# Designing a minibinder for a Duganella DUF3597 protein

The surface this binder covers on the DUF3597 domain-containing protein from Duganella is a patch of leucine, isoleucine and valine side chains, contributed by helices and loops and flanked by charged and polar residues. The binder, a helical protein of 68 residues, meets it mainly through helices 3 and 4.

Target sequence: MQLTDVDVETILNDKAQHAGQPLNWRSSILDLLKLLDLDSSLQARKQLAQELHYSGDMENSASMNVWLHRQVMTKLAQNGGKVPADLRD

Starting binder: SDEELEELIKALEEAEKKAPPKYRPAIRALIRALKAGLFSQKEIDTIRLVVMVFKDSPLFYQFLKKFQ

Folding the sequences together gives this model.
């Protein structure tokens, strides 16, 4: 349980600062997944959405991406991560 | 810190017991690498974040593919 006080903002900002490209984890699920060294492809995002029980239109990727980003940030906060309130439920 | 690393390893050991068998070798490889000191603190922080948030999620198994 020592994992509950992880400062998500500090970790992600540091990773973005050292990335070889401008990654906006605050606004983009693609960039967030890239910073976590995860597959950010459309197919991977559709699979993730399916497994998280997304009920919207997976062919509307903008809506799906916004939902996924919020779900990931919400999970961080639920596990005690310090997450900006405007990014989570 | 050494205490945080030990807790991460314990969390991964518990995750291995509950994981589908096809992912258990990847979890063991990650545990071995952590014990061997193969990761920087920044990498350990990323692993802690992924485990903390995604241990009950398909994202965890996606993350583990890197260690297979």
């Amino acid at each position: 349980m020592q994992l509950t006080d992880v400062d998500v903002e500090t970790i992600l900002n540091d990773k973005a600062q050292h990335a070889g490209q401008p990654l906006n984890w605050r606004s983009s699920i693609l960039d967030l997944l890239k910073l976590l060294d995860l597959d950010s492809s459309l197919q991977a995002r559709k699979q993730l959405a399916q497994e998280l029980h997304y009920s919207g239109d997976m062919e509307n990727s903008a809506s799906m991406n916004v939902w996924l980003h919020r779900q990931v940030m919400t999970k961080l906060a639920q596990n005690g991560g310090k997450v900006p309130a405007d990014l989570r439920d | 810190s050494d205490e945080e690393l030990e807790e991460l390893i314990k969390a991964l050991e518990e995750a291995e017991k509950k994981a589908p068998p096809k992912y258990r070798p990847a979890i063991r490889a990650l545990i071995r690498a952590l014990k061997a000191g193969l990761f920087s603190q920044k990498e350990i922080d990323t692993i802690r974040l992924v485990v903390m948030v995604f241990k009950d999620s398909p994202l965890f198994y996606q993350f583990l593919k890197k260690f297979q």

All structures and effects on binding described here are computed predictions, not measurements. Each variant is made from the current lead, the best design so far, and compared with it.

## Helices 1 and 4

What happens when binder Glu7 loses its side chain, in Glu7Gly?

Prediction: Glu7Gly comes out level with the starting design, which remains the lead. Glutamate and glycine alike only graze target Met1, so there seems little to lose at this point on helix 1. Nearby, binder Ala11 settles against Met1.

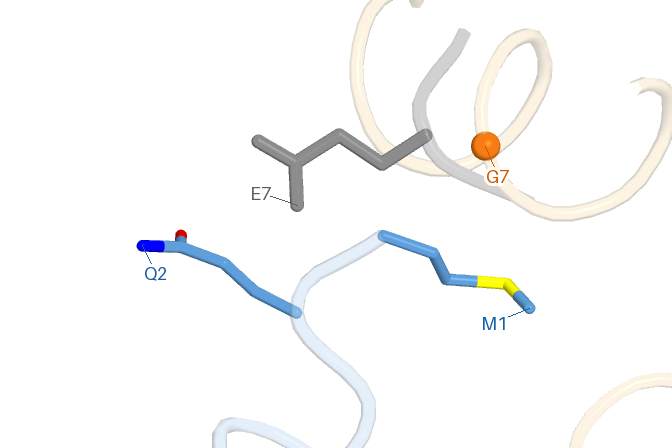
Glu7Gly beside target Met1 and Gln2, with the old side chain in gray, the new residue in orange and target residues in blue. Throughout, dashed lines are the polar contacts of just the one model drawn; the text goes by what most predictions agree on, which may be fewer bonds.

How do Lys10Arg and Pro58Lys fare together?

Prediction: Predicted binding is much stronger, and this variant becomes the current lead. In helix 4, Pro58 lay against target Glu51, whereas Lys58 rests on target Gln47 and makes a backbone hydrogen bond to Glu51. Unlike proline, lysine has a backbone NH to donate, which may help. Position 10 has no stable target contact before or after, though neither change is tested alone. Binder Glu7 also gains a hydrogen bond to target Thr4, while binder Leu49 and Met52 reach target Leu12 and Leu76, respectively.

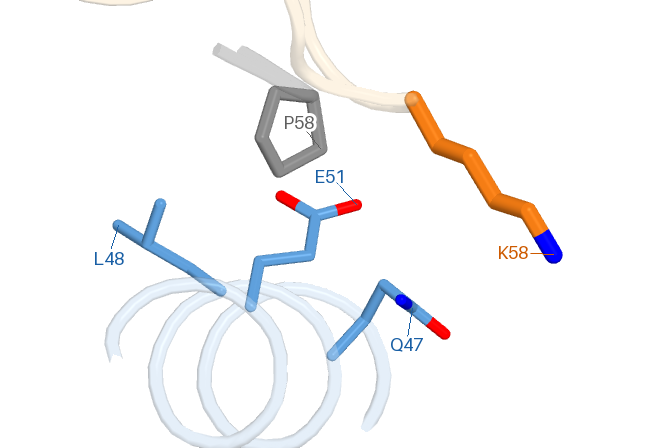
Pro58Lys with target Gln47, Leu48 and Glu51.

What follows from Lys58Arg with Phe63Trp?

Prediction: Predicted binding is about the same, so neither change is kept. Arg58 reproduces the lysine's contacts. Phe63 lay against target Asp37 and Leu38; Trp63 stays on Leu38 and hydrogen-bonds to the backbone of target Leu36. Contacts along helix 3 are both gained and lost. Each change preserves its side chain's character, which may explain the tolerance.

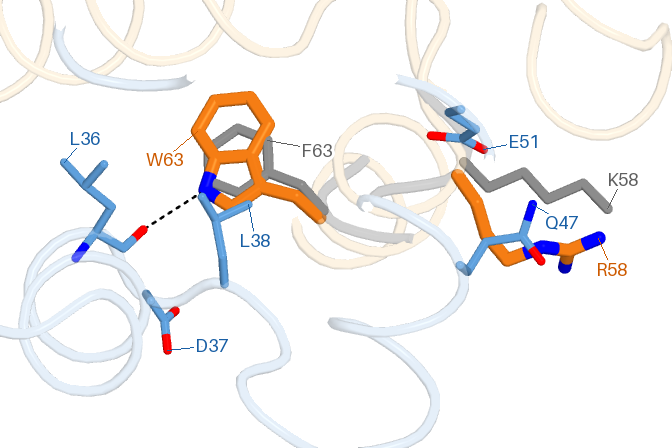
Phe63Trp and Lys58Arg with target Leu36, Asp37, Leu38, Gln47 and Glu51.

What does Leu59Met do in helix 4?

Prediction: Leu59Met leaves predicted binding essentially unchanged, and the lead keeps leucine. Leu59 touched target Ala44, and the flexible methionine also reaches target Leu33, Leu38 and Leu48. Binder Ser57, however, loses its hydrogen bond to target Glu51, perhaps offsetting the added packing.

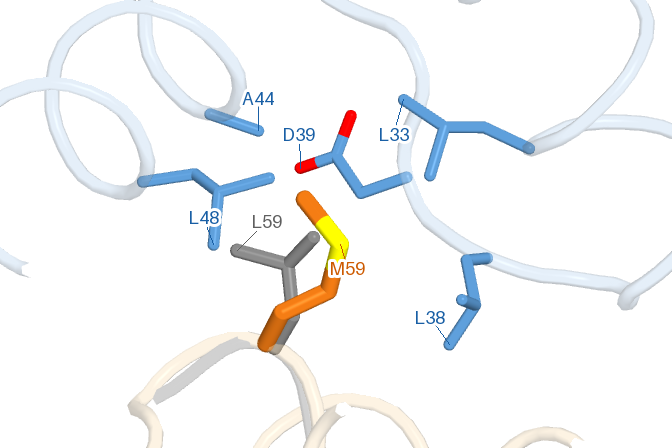
Leu59Met among target Leu33, Leu38, Ala44 and Leu48.

## The nonpolar patch and its charged rim

What is the effect of Leu49Arg with Phe63Val?

Prediction: The pair comes out far behind in the prediction and is dropped. In the lead, Leu49 of helix 3 nestles against target Ile11, Leu12 and Leu36, and Phe63 covers target Asp37 and Leu38. The variant cannot be placed reliably on the target, so its contacts are unknown. A charge among nonpolar residues and the loss of an aromatic ring are both plausible causes.

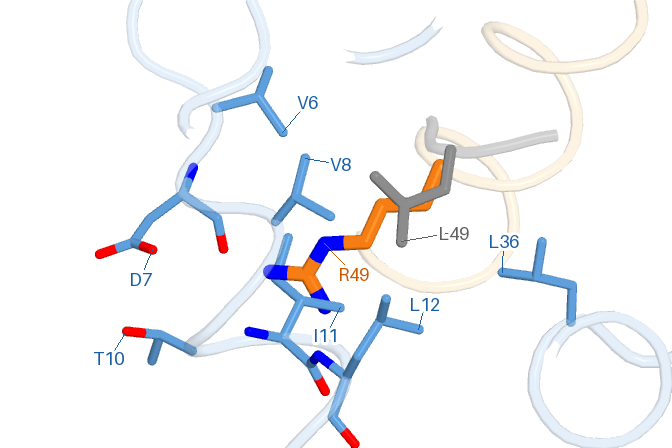
Leu49Arg, laid onto the earlier design's pose, near target Val8, Ile11, Leu12 and Leu36.

Where do Lys42Arg and Lys66Asn leave the design?

Prediction: This variant comes out ahead in the prediction and is the new lead. Lys42 only brushed target Asp14, Lys15 and His18. Arg42 forms a salt bridge with Asp14, lies along Lys15 and His18, and hydrogen-bonds to His18, its broad guanidinium group being suited to several partners. In helix 4, Asn66 replaces a glancing contact with a hydrogen bond to the backbone of target Asp37, although binder Thr46 loses touch with that residue. Either change, or both, could supply the gain.

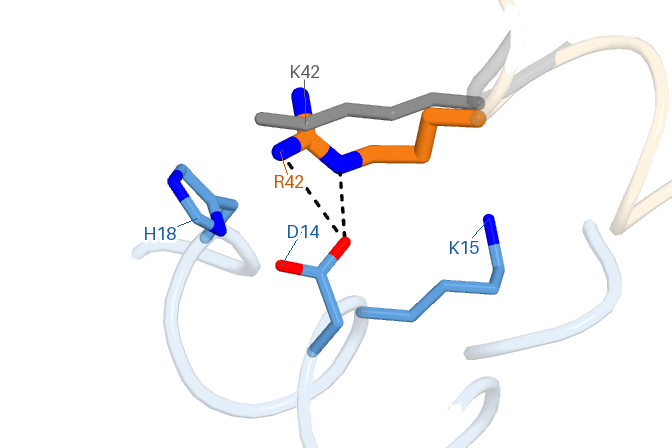
Lys42Arg with target Asp14, Lys15 and His18.

How does the interface respond to Thr46Lys and Phe63Glu?

Prediction: Predicted binding is much weaker, and the lead stands. Lys46 gains a salt bridge to target Asp37 but gives up threonine's hydrogen bond to target Lys15. Glu63 still touches target Leu38 but leaves Asp37, and binder Asn66 loses its hydrogen bond there. A carboxylate beside a leucine and an aspartate is probably unfavorable, though the changes cannot be separated. A new salt bridge does not guarantee a better design.

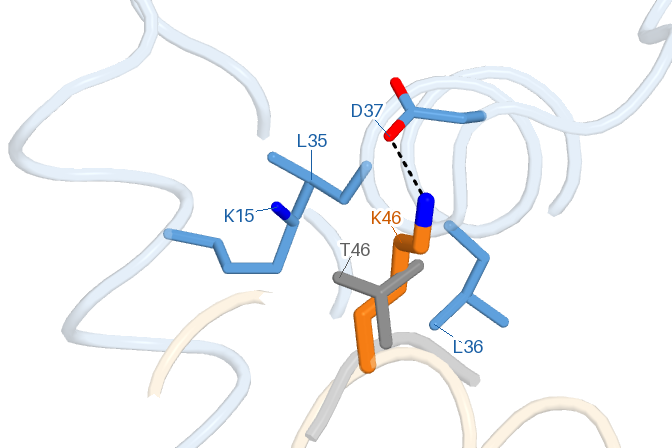
Thr46Lys with target Lys15, Leu36 and Asp37.

What comes of pairing Glu7Leu with Val53Ile?

Prediction: The variant falls behind in the prediction and is set aside. In the current lead, Glu7 hydrogen-bonds to both the side chain and backbone of target Thr4. Leucine's side chain can do neither, and merely skims target Leu3 and Thr4. Ile53 meets target Val72, Lys75 and Leu76, just as valine did. The cost may lie in the lost hydrogen bonds, the extra bulk at 53, or both.

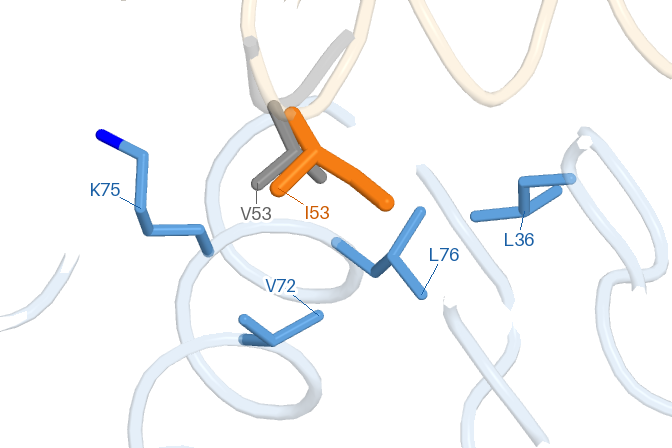
Val53Ile with target Val72, Lys75 and Leu76.

How do Val53Lys and Phe63Met compare with the lead?

Prediction: Together they make predicted binding far weaker, and neither is kept. No dependable arrangement of the complex emerges. Lysine brings length and charge to the spot where valine met target Val72, Leu76 and the positively charged Lys75. That seems a poor match, but removing the Phe63 ring from target Leu38 may also contribute.

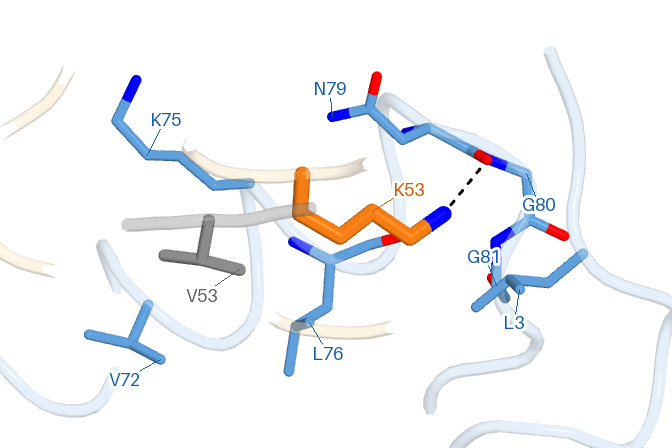
Val53Lys with target Val72, Lys75, Leu76 and Asn79.

What do Thr46Val and Leu49Arg do to helix 3?

Prediction: This pair trails the lead by a wide margin in the prediction and is discarded. Its placement is too uncertain to read contacts from. Valine lacks the hydroxyl that Thr46 offers target Lys15, and arginine replaces a leucine surrounded by target Ile11, Leu12, Leu36 and Leu76. Both variants containing Leu49Arg fare badly, which casts suspicion on it without isolating it.

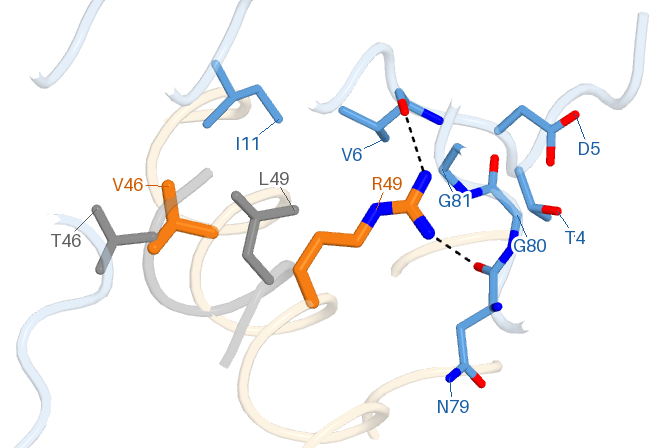
Leu49Arg and Thr46Val with target Val6, Ile11 and Asn79.

## Around target Leu48

What happens with Glu7Asp and Leu59Pro?

Prediction: Predicted binding is far weaker, so the lead is unchanged. The shorter Asp7 loses the hydrogen bonds to target Thr4. Leu59 rested on target Leu48, which Pro59 hardly reaches, and the hydrogen bond from binder Ser57 to target Glu51 disappears. Proline may also distort helix 4, so either change could be responsible.

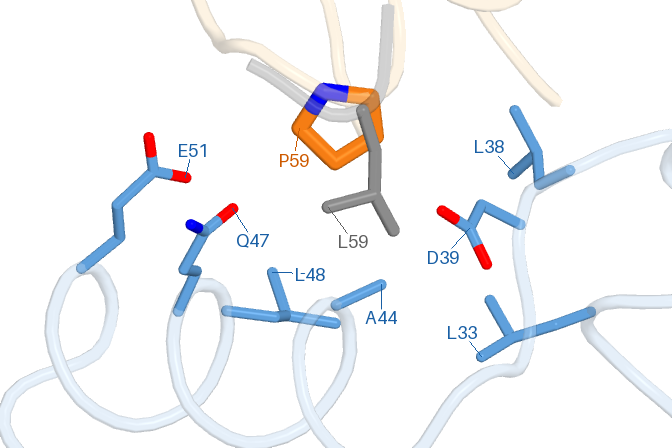
Leu59Pro with target Leu38, Leu48 and Glu51.

How does Phe54Leu fare on its own?

Prediction: Phe54Leu roughly ties with the lead in the prediction and is not adopted. From helix 3, Phe54 spans target Leu33, Leu38, Leu48 and Val72, while leucine retains only Leu38. Binder Asn66 also loses its hydrogen bond. New packing by binder Glu7, Arg48 and Met52, on target Thr4, Leu3 and Gly80 respectively, may compensate, but the contacts do not clearly explain the tie.

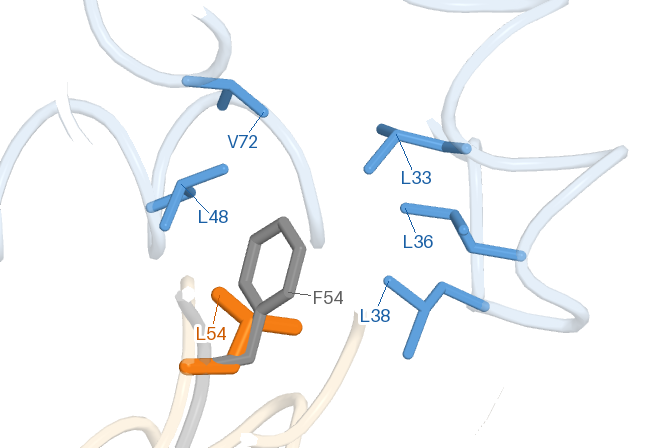
Phe54Leu among target Leu33, Leu38, Leu48 and Val72.

## Facing target Val72 to Asn79

What results from Ala11Ile with Met52His?

Prediction: The variant comes out well behind in the prediction and is not kept. Position 11 touches target Met1 either way. Met52 lay against target Leu3, Val6, Leu76 and Asn79, with a backbone hydrogen bond to Asn79. His52 reaches Met1 and hydrogen-bonds to the backbone of target Lys75, but loses Val6, Leu76 and the bond to Asn79. A rigid polar ring may fit this site less well than methionine, although Ile11 could share the blame.

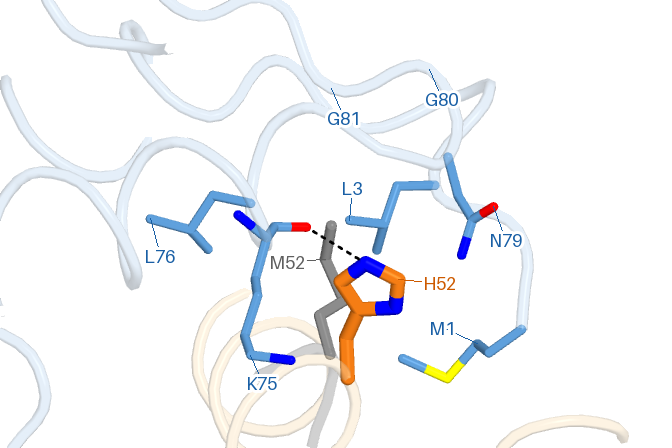
Met52His with target Met1, Leu3, Lys75, Leu76 and Asn79.

What does Val53Arg do alone?

Prediction: With Val53Arg, predicted binding is much weaker, and the lead stays. The variant has no trustworthy position on the target, and here a single change is responsible. Arginine is probably too large for valine's place against target Val72, Lys75 and Leu76, and Lys75 may repel it.

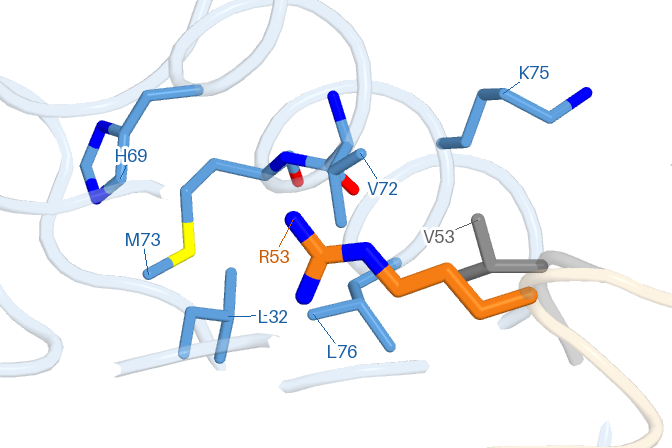
Val53Arg, laid onto the earlier design's pose, near target Val72, Lys75 and Leu76.

How do Met52Gln and Val53Ile perform together?

Prediction: They land far behind in the prediction, and both are dropped. Gln52 keeps touching target Leu3 and Asn79 but loses target Val6, Leu76 and the backbone hydrogen bond. Ile53 no longer meets target Val72. Glutamine is close to methionine in length but polar, which suggests that position 52 needs nonpolar character, though the bulkier Ile53 may add to the loss.

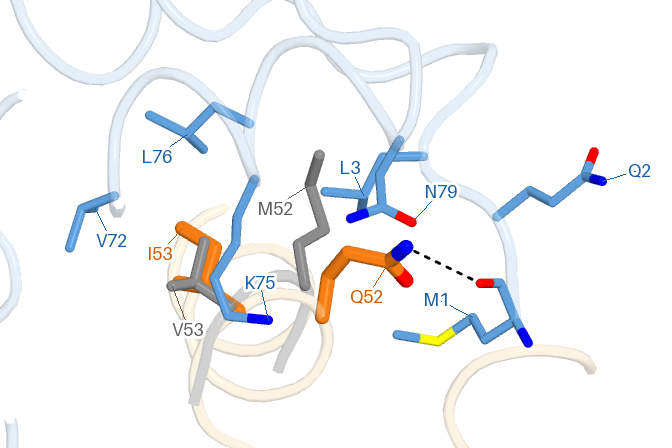
Met52Gln and Val53Ile with target Leu3, Val72, Leu76 and Asn79.

What does Val53Gly do alone?

Prediction: Val53Gly makes predicted binding stronger, and the variant takes over as lead. Glycine gives up valine's packing on target Val72, Lys75 and Leu76, keeping only faint contact with the latter two, while binder Leu49 gains target Val8. Removing the side chain may let helix 3 seat more comfortably. That would fit the poor showing of every variant with a larger residue here, though the contacts alone do not establish it.

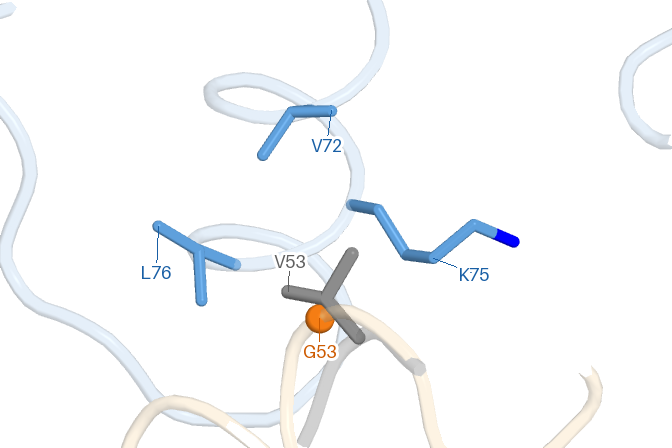
Val53Gly with target Val72, Lys75 and Leu76.

## The whole interface

The best design carries Lys10Arg, Lys42Arg, Val53Gly, Pro58Lys and Lys66Asn. Its predicted binding is far stronger than that of the starting design, and its interface is modelled with confidence.

Final binder: SDEELEELIRALEEAEKKAPPKYRPAIRALIRALKAGLFSQREIDTIRLVVMGFKDSKLFYQFLKNFQ

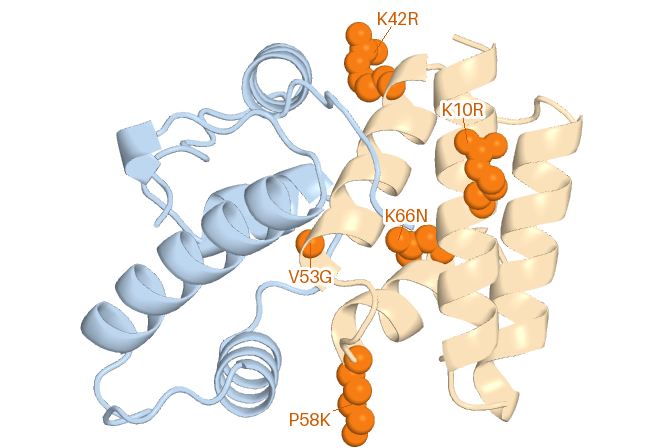
The final complex, with the target in pale blue, the binder in pale orange and side chains that differ from the start as orange spheres.

The predictions favor a nonpolar center on the binder: Leu49 against target Val8, Ile11, Leu12 and Leu36, Met52 against target Leu3, Val6 and Leu76, and an aromatic residue at 63 over target Leu38. Binder positions 54 and 59 tolerate the nonpolar substitutes tried, leucine and methionine respectively, while 53 does best as glycine.

Around that center, they favor polar partners: binder Glu7 for target Thr4, Arg42 for target Asp14, Thr46 for target Lys15, Ser57 and the Lys58 backbone for target Glu51, and Asn66 for the backbone of target Asp37.

The clearest thing to avoid is a large, positively charged side chain at binder position 53. With less certainty, because these changes came in pairs, the predictions also argue against charge at 46, 49 or 63, polar replacements for Met52, proline at 59, and giving up the hydrogen bonds of Glu7.